# Fitting a nanobody to HypC

How does one protein cover a surface where oily side chains lie among charged ones? Burying hydrocarbon is generally favorable, but stripping water from a charge is costly unless a partner replaces it. That was the problem posed by the helices, strands and loops of this site on hydrogenase assembly protein HypC, from Candidatus Komeilibacteria.

The target sequence: MCFTIPRKIVSVHGTVAVLEDGTEADIEGIPGCRPDDYLFVTSGIAIERIDKDDGDASRRLIKKTYVEISNRN

The starting binder, a nanobody: QVQLQESGGGLVQAGGSLRLSCAASGRTSSIVATGWFRQAPGKEREFVAAIPVENGPTYDADSVKGRFAISRDNAKNTVYLQMNSLKPEDTAVYYCAALALIVPSSPYYLRLYWGQGTQVTVSS

The two are predicted to dock like this:
């Protein structure tokens, strides 16, 4: 099972956000993006912004349970 | 589309026990894991425990290992946190959080849903 996780914003430049893995996302449709917030991104386009605290918690829970989640059919 | 309601918090003396409950409603079949976090005044929210929805190991933070136990009742869509040997430093608002698979027509993604929190106060 494949799924997308939220990825952290490192910097914002106009309508482009640079993410923690070095990739870029188009944030034209997403107001209020700041470094340390998180984005859900599909095909290079940001679809939702997650604030720092929620993103940090989400990533922690995913990391703790990743093996069980990833092994579902 | 998942709602979570915590209950079971309150005031307890050091050394005592409490059991917190987290009841899930809405699209509960989309939940893949549930966990507990806590936040004391002036501190960052910290991880406490996690349980996958299917059979598998539970995970506990080192600060609560041996004292807290997470469990689930899938028939009731409820996750529990049994807290034993409570200490004043366990005082915090405890939040239930659920990871759910959101299924759009394109890639699946994991979204986190929170409850409103329940206060636990441990007096010395």

All structures and binding outcomes here were computed, and none was tested at the bench. A script chose the mutations, applying each set to the running best, initially the starting nanobody. Numbering is sequential along each chain and follows no antibody convention.

## 1. Y108N

The first mutation, Y108N, fell in the binder's CDR3 loop. Tyr108 rested against target Met1 and Phe3, and its backbone hydrogen-bonded to that of target Thr4.

My guess from the models was that binding stayed about the same. Asn108 lost the packing but kept the hydrogen bond, suggesting that the ring was dispensable.

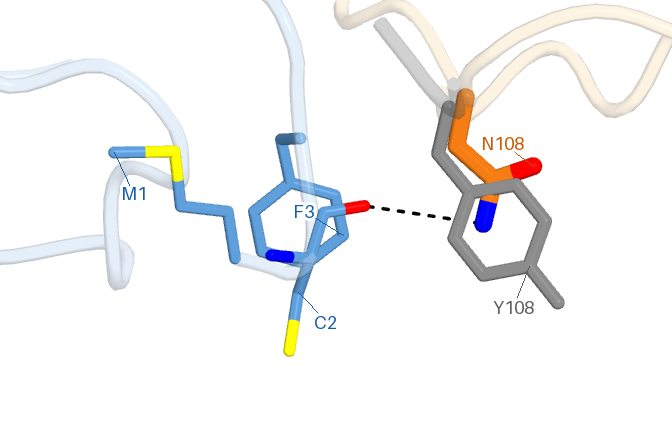
Y108N beside target Met1, Cys2 and Phe3, with the old side chain gray, the new one orange and target residues blue. These views use one predicted model apiece and draw its polar contacts as dashes; the description keeps to bonds found in a majority of the models.

## 2. S105G and L110A

In CDR3, S105G changed a serine with no lasting target contact. L110A shortened a leucine that touched target Phe3, Ile62 and Ile69 and made a backbone hydrogen bond with Thr4.

As for this pair, the nanobody was predicted to bind about as well as before. Gly105 stayed free, and Ala110 kept only target Phe3. New contacts elsewhere, including binder Phe37 against target Leu61, may have compensated.

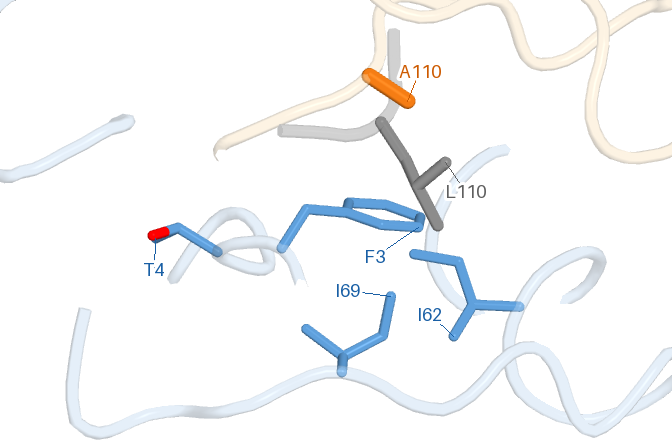
L110A with target Phe3, Thr4, Ile62 and Ile69.

## 3. G35A and L99F

G35A added a methyl group in CDR1, where Gly35 grazed target Leu61. L99F enlarged a CDR3 leucine seated against target Leu61 and Ile62.

In the calculations, these mutations appeared to compromise binding severely. No reliable arrangement of the complex emerged, so crowding around target Leu61 was only a possible explanation.

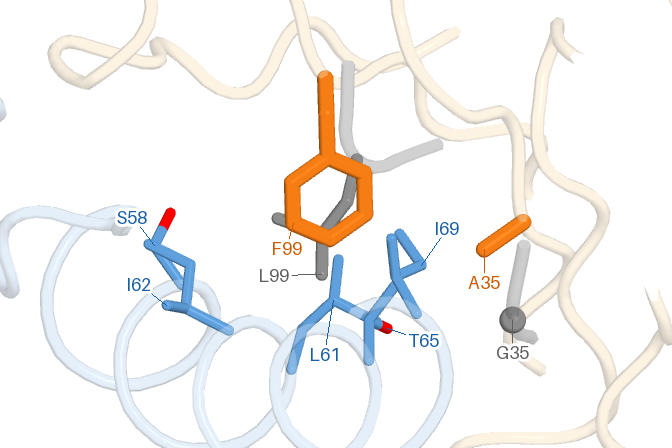
L99F and G35A with target Ser58, Leu61, Ile62, Thr65 and Ile69.

## 4. G35S and L99I

The same binder positions beside target Leu61 changed again: G35S introduced a hydroxyl, and L99I moved the side chain's branch toward the backbone.

My reading of the prediction was that binding weakened greatly. The nanobody could not be placed with confidence. This region might tolerate little change in shape, though neither mutation could be blamed separately.

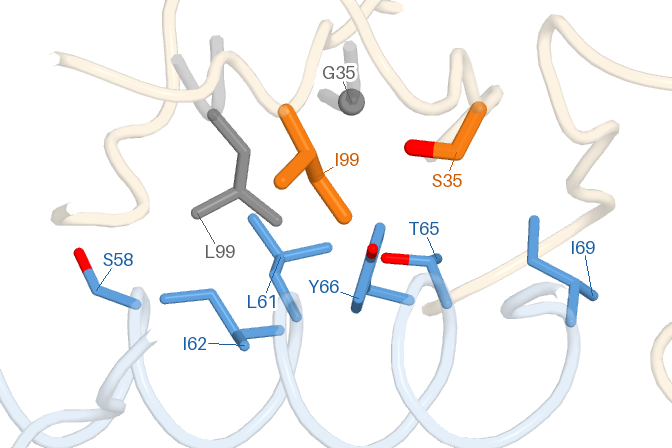
L99I and G35S with target residues including Leu61, Ile62 and Thr65.

## 5. G35Y and L112H

G35Y put a large ring where glycine had skimmed target Leu61. L112H replaced a CDR3 leucine lying against target Ala57 and Ser58.

With these two, the nanobody ended up with far worse predicted binding and no trustworthy pose. Either the added bulk or the more polar histidine could have disturbed the fit against the helix.

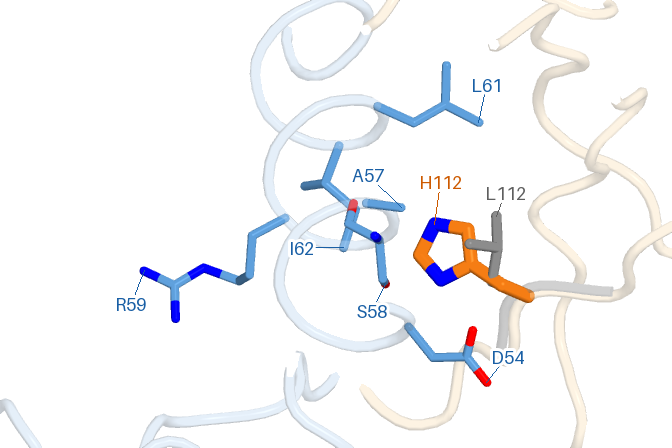
L112H laid onto the earlier design's pose, near target Asp54, Ala57, Ser58 and Leu61.

## 6. L110A and L112V

This design trimmed two CDR3 leucines. L110A shortened the one touching target Phe3, Ile62 and Ile69, and L112V the one touching target Ala57 and Ser58.

According to the models, the pair appeared to boost binding, and it became the running best. Ala110 retained only target Phe3, while Val112 kept both partners. Binder Val32 shifted from target Ile69 and Arg72 to Met1 and Tyr66. Smaller side chains may have let the nanobody settle differently, but neither mutation was tested alone.

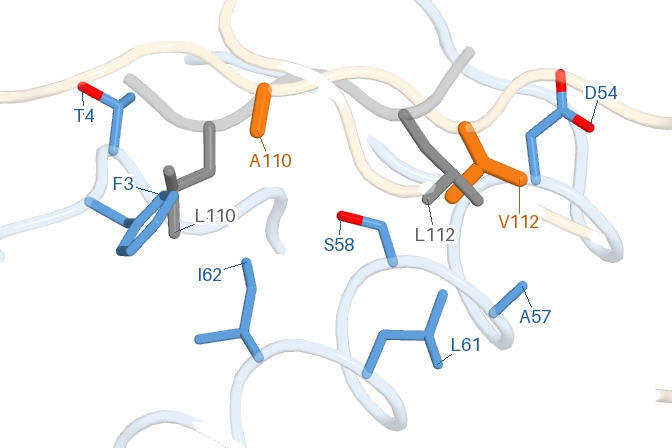
L110A and L112V with target residues including Phe3, Thr4, Ala57 and Ser58.

## 7. R111I and V112E

R111I removed a CDR3 arginine that formed a salt bridge with target Glu48. V112E placed an acid where valine met target Ala57 and Ser58.

My expectation from the calculations was much weaker binding. No dependable pose was found. Losing a charge pair and burying a new charge were both plausible costs.

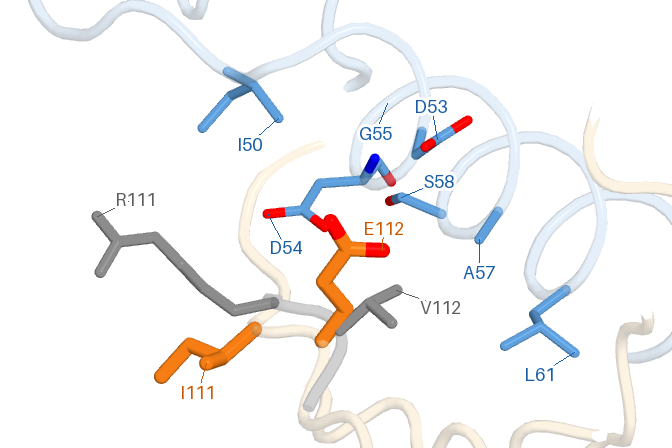
V112E and R111I laid onto the earlier design's pose, near target Asp53, Asp54, Ala57 and Ser58.

## 8. P52V

P52V changed a CDR2 proline that, in the running best, leaned on target Thr65.

As for this mutation, the nanobody ended up binding far better in the prediction, and the design became the running best. Val52 reached target Thr65, Glu68 and Arg72, while the binder's framework Arg45 gained a salt bridge with target Asp54. Exchanging the constrained ring for a branched side chain probably improved the fit along successive helical turns.

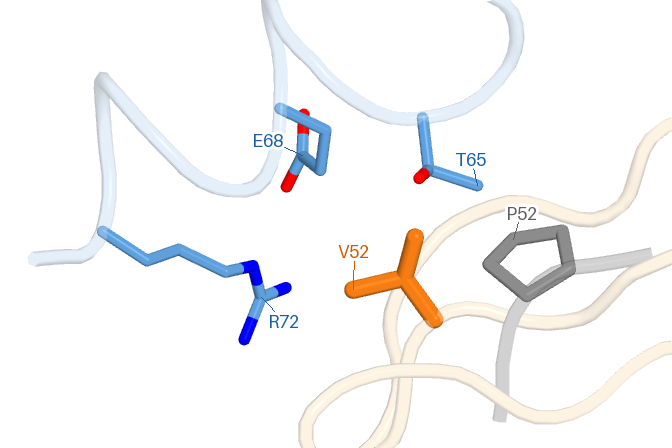
P52V with target Thr65, Glu68 and Arg72.

## 9. A97I and P107A

In CDR3, A97I enlarged an alanine that just reached target Leu61, and P107A replaced a proline that brushed target Cys2 and Thr4.

In the models, the pair appeared to damage binding badly. Ile97 pressed against target Ala57 and Leu61, and Ala107 still grazed Thr4, but binder Ala33, Phe37 and Arg45 each lost a contact. The isoleucine may have displaced its neighbors, or losing proline may have loosened the loop.

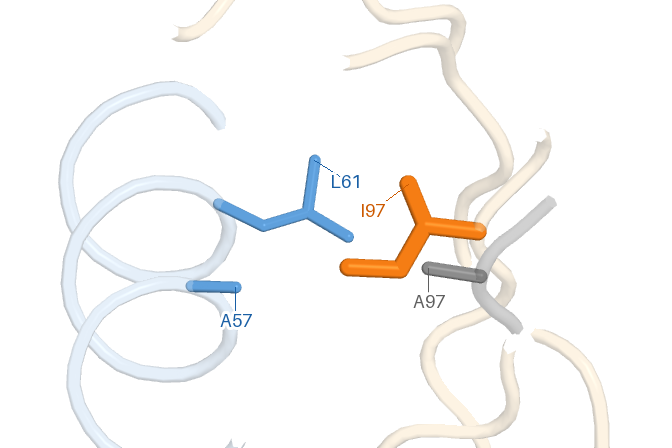
A97I with target Ala57 and Leu61.

## 10. G35S

G35S now came alone, at the CDR1 glycine lightly touching target Leu61.

My guess from the computed result was that it greatly weakened binding. Ser35 made fuller contact with that leucine, but binder Ala33 lost target Thr65, and binder Phe37 lost target Arg60. As with the alanine and tyrosine designs, the likely lesson was that close approach to the helix left no room for a side chain.

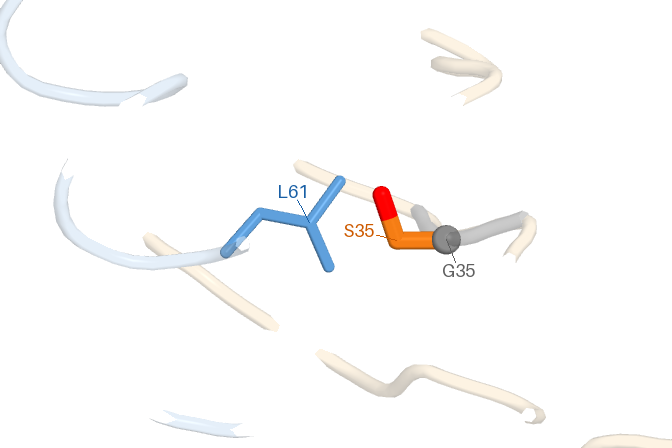
G35S beside target Leu61.

## 11. G56T and P57D

In CDR2, G56T replaced a glycine that skimmed target Arg72, and P57D a proline resting on target Glu68.

With this pair, predicted binding ended up far worse. Neither new residue held a steady contact, and binder Val52 lost target Glu68 too. The aspartate may have repelled that glutamate, or the loop may have needed glycine and proline for its shape.

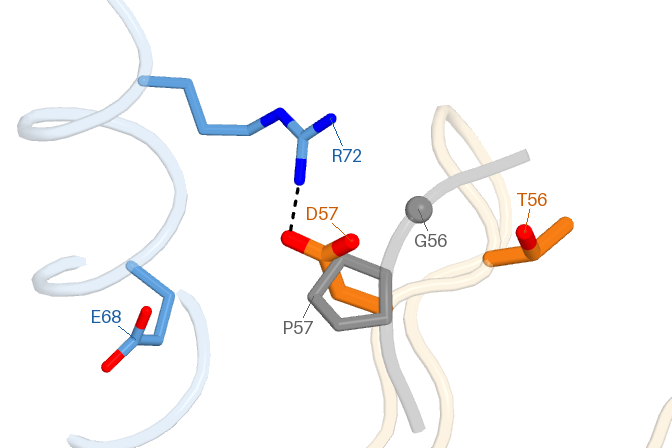
P57D and G56T with target Glu68 and Arg72.

## 12. R111E

R111E reversed the charge of binder Arg111, which lay against target Phe40 and paired with Glu48.

By the calculations, this single mutation appeared to compromise binding severely. No convincing pose remained, but the natural inference was that attraction to target Glu48 had become repulsion.

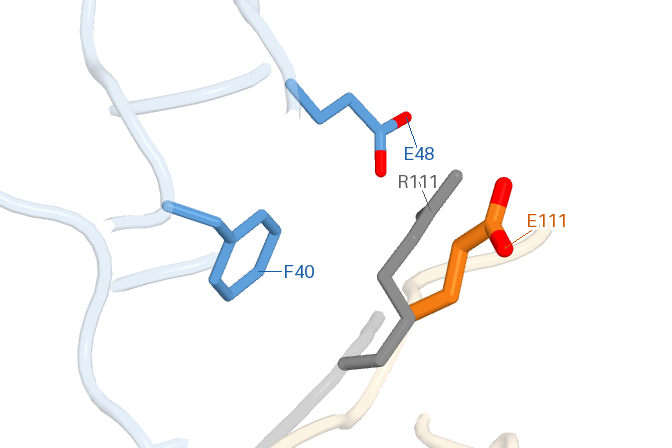
R111E with target Phe40 and Glu48.

## 13. L101F and R111E

L101F enlarged a CDR3 leucine touching target Phe3 and Asn73, while R111E again replaced the partner of target Glu48.

I took the models to mean much weaker binding. Phe101 met target Phe3 and Ile69. Glu111 kept target Phe40 but sat near the like charge of Glu48, and binder Ala110 lost a backbone hydrogen bond to target Thr4 that the running best had regained. Charge reversal could have explained the loss, leaving the effect of L101F unknown.

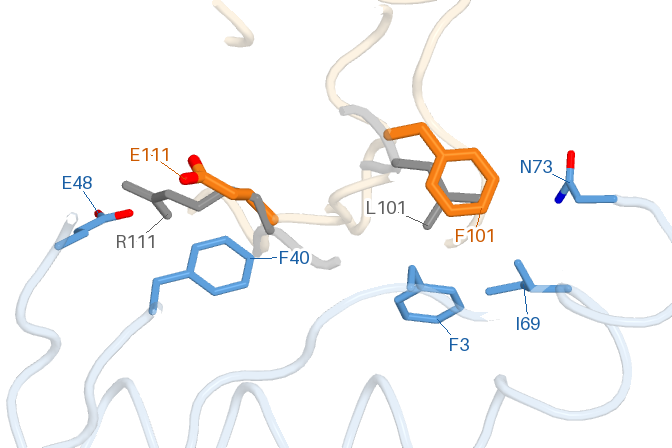
L101F and R111E with target Phe3, Phe40, Glu48, Ile69 and Asn73.

## 14. S105G and Y109F

S105G changed the CDR3 serine that lacked a steady partner. Y109F removed the hydroxyl from a tyrosine that touched target Thr4 and Ile47 and hydrogen-bonded to Thr42.

As for these mutations, the nanobody was predicted to bind better, and both entered the running best. Phe109 gave up the hydrogen bond, kept the packing and added target Phe40, while Gly105 remained free. A plain ring may have suited this largely oily patch, though the glycine could also have helped through loop shape.

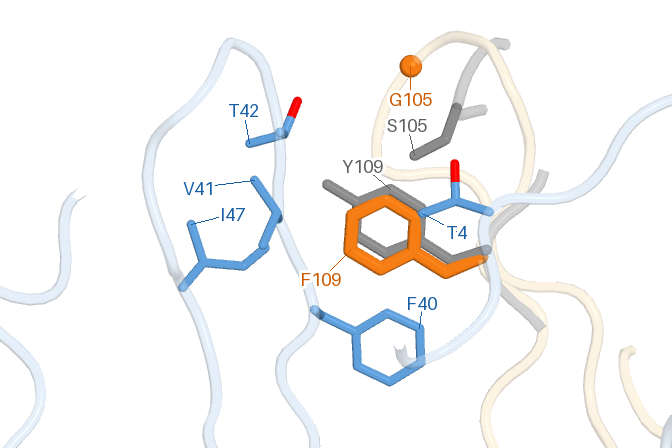
Y109F and S105G with target Thr4, Phe40, Val41, Thr42 and Ile47.

## 15. P104E and R111E

Two acids entered CDR3: P104E at a proline with no lasting contact, and R111E at the arginine engaging target Phe40 and Glu48.

In the prediction, they appeared to undermine binding sharply, and the complex had no reliable geometry. The lost salt bridge was a sufficient suspect, so little could be learned about P104E.

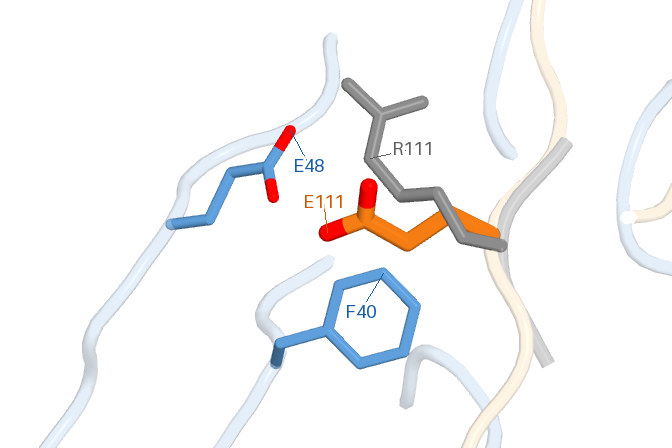
R111E laid onto the earlier design's pose, with target Phe40 and Glu48.

## 16. P107Y and R111E

P107Y put tyrosine where proline grazed target Cys2 and Thr4, and R111E again changed the arginine paired with target Glu48.

My estimate from the models was far weaker binding. Tyr107 found no steady partner, and Glu111 lay near target Glu48. A new salt bridge from binder Glu44 to target Lys52 apparently could not offset the likely repulsion.

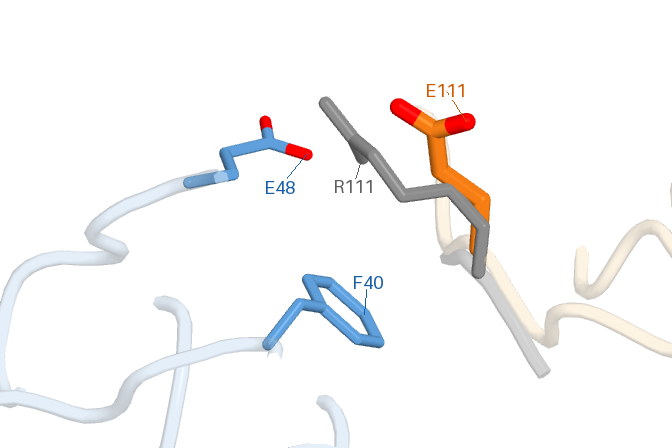
R111E near target Phe40 and Glu48.

## 17. R111E

R111E then came alone on the updated running best, where Arg111 still contacted target Phe40 and Glu48.

The nanobody ended up with far worse computed binding. Glu111 sat close to the target's acid, and binder Leu99, Leu101 and Ala110 each lost an interaction. Repulsion at one position seemed to unsettle much of CDR3.

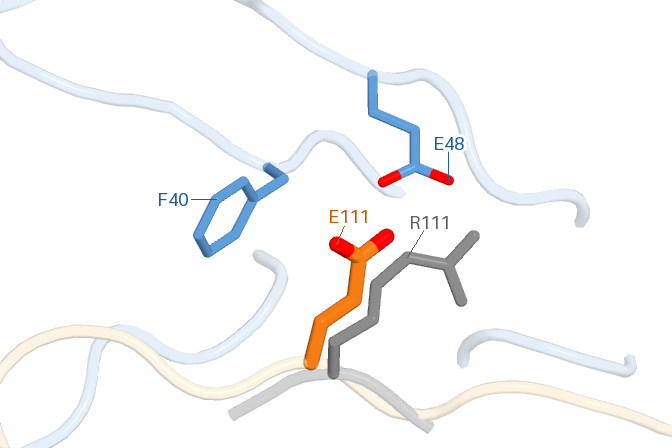
R111E beside target Phe40 and Glu48.

## 18. R111D

R111D substituted a shorter acid for the same arginine, the partner of target Phe40 and Glu48.

According to the models, it appeared to impair binding greatly, leaving no credible pose. Shortening the side chain presumably did not relieve the charge mismatch.

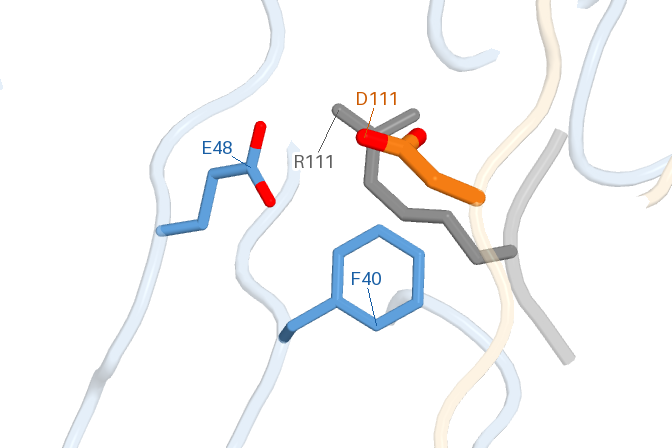
R111D with target Phe40 and Glu48.

## 19. V103L

V103L lengthened a CDR3 valine that had no persistent contact with the target.

My guess from the prediction was that binding was essentially unchanged, and the running best stood. Leu103 also lacked a steady partner, so the extra carbon probably had nothing to act on.

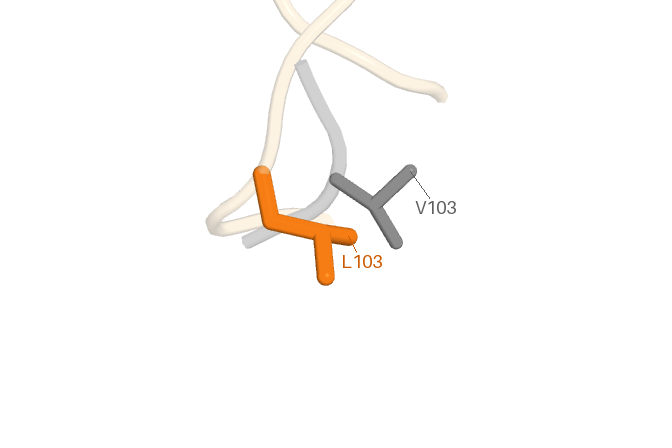
V103L, with no target residue close enough to be drawn.

## What the predictions favored

The best design overall was design 14, carrying P52V, S105G, Y109F, L110A and L112V. It was predicted to bind far better than the starting nanobody, with a confidently modeled interface.

Its sequence: QVQLQESGGGLVQAGGSLRLSCAASGRTSSIVATGWFRQAPGKEREFVAAIVVENGPTYDADSVKGRFAISRDNAKNTVYLQMNSLKPEDTAVYYCAALALIVPGSPYFARVYWGQGTQVTVSS

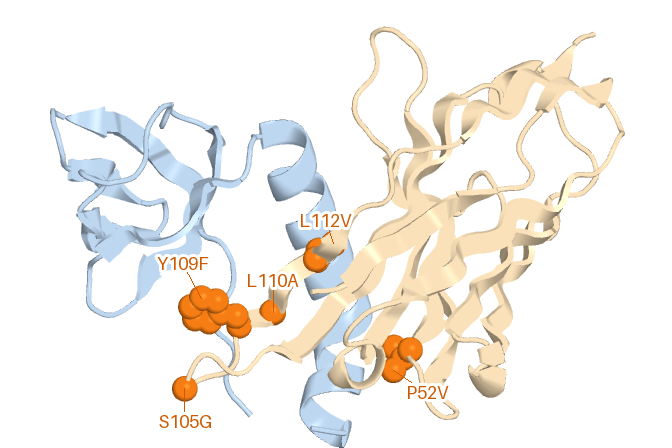
The final complex, with the target pale blue, the binder pale orange and side chains that differ from the start as orange spheres.

Along the target's helical face, the predictions favored closely fitting nonpolar side chains. Binder Val52, the clearest single gain, spanned target Thr65, Glu68 and Arg72. Binder Phe37, Leu99 and Val112 gathered around target Leu61, where binder Gly35 seemed to leave necessary room. The nanobody's framework also supplied Trp114 and a salt bridge from Arg45 to target Asp54.

At the target's strands, the models favored a positive charge, binder Arg111, opposite Glu48. Beside it, binder Phe109 covered target Phe40 and Ile47, and the backbones of binder residues 108 and 110 hydrogen-bonded to target Thr4. Phe109 was favored together with Gly105, and Ala110 with Val112, so their separate contributions remained uncertain.

The predictions argued most clearly against an acid at binder position 111 and against adding a side chain at 35. Paired mutations also suggested caution about bulk at 97, polar or charged residues at 112, and replacing Gly56 and Pro57. A new contact was not enough for a predicted gain, because the rest of the interface had to accommodate it.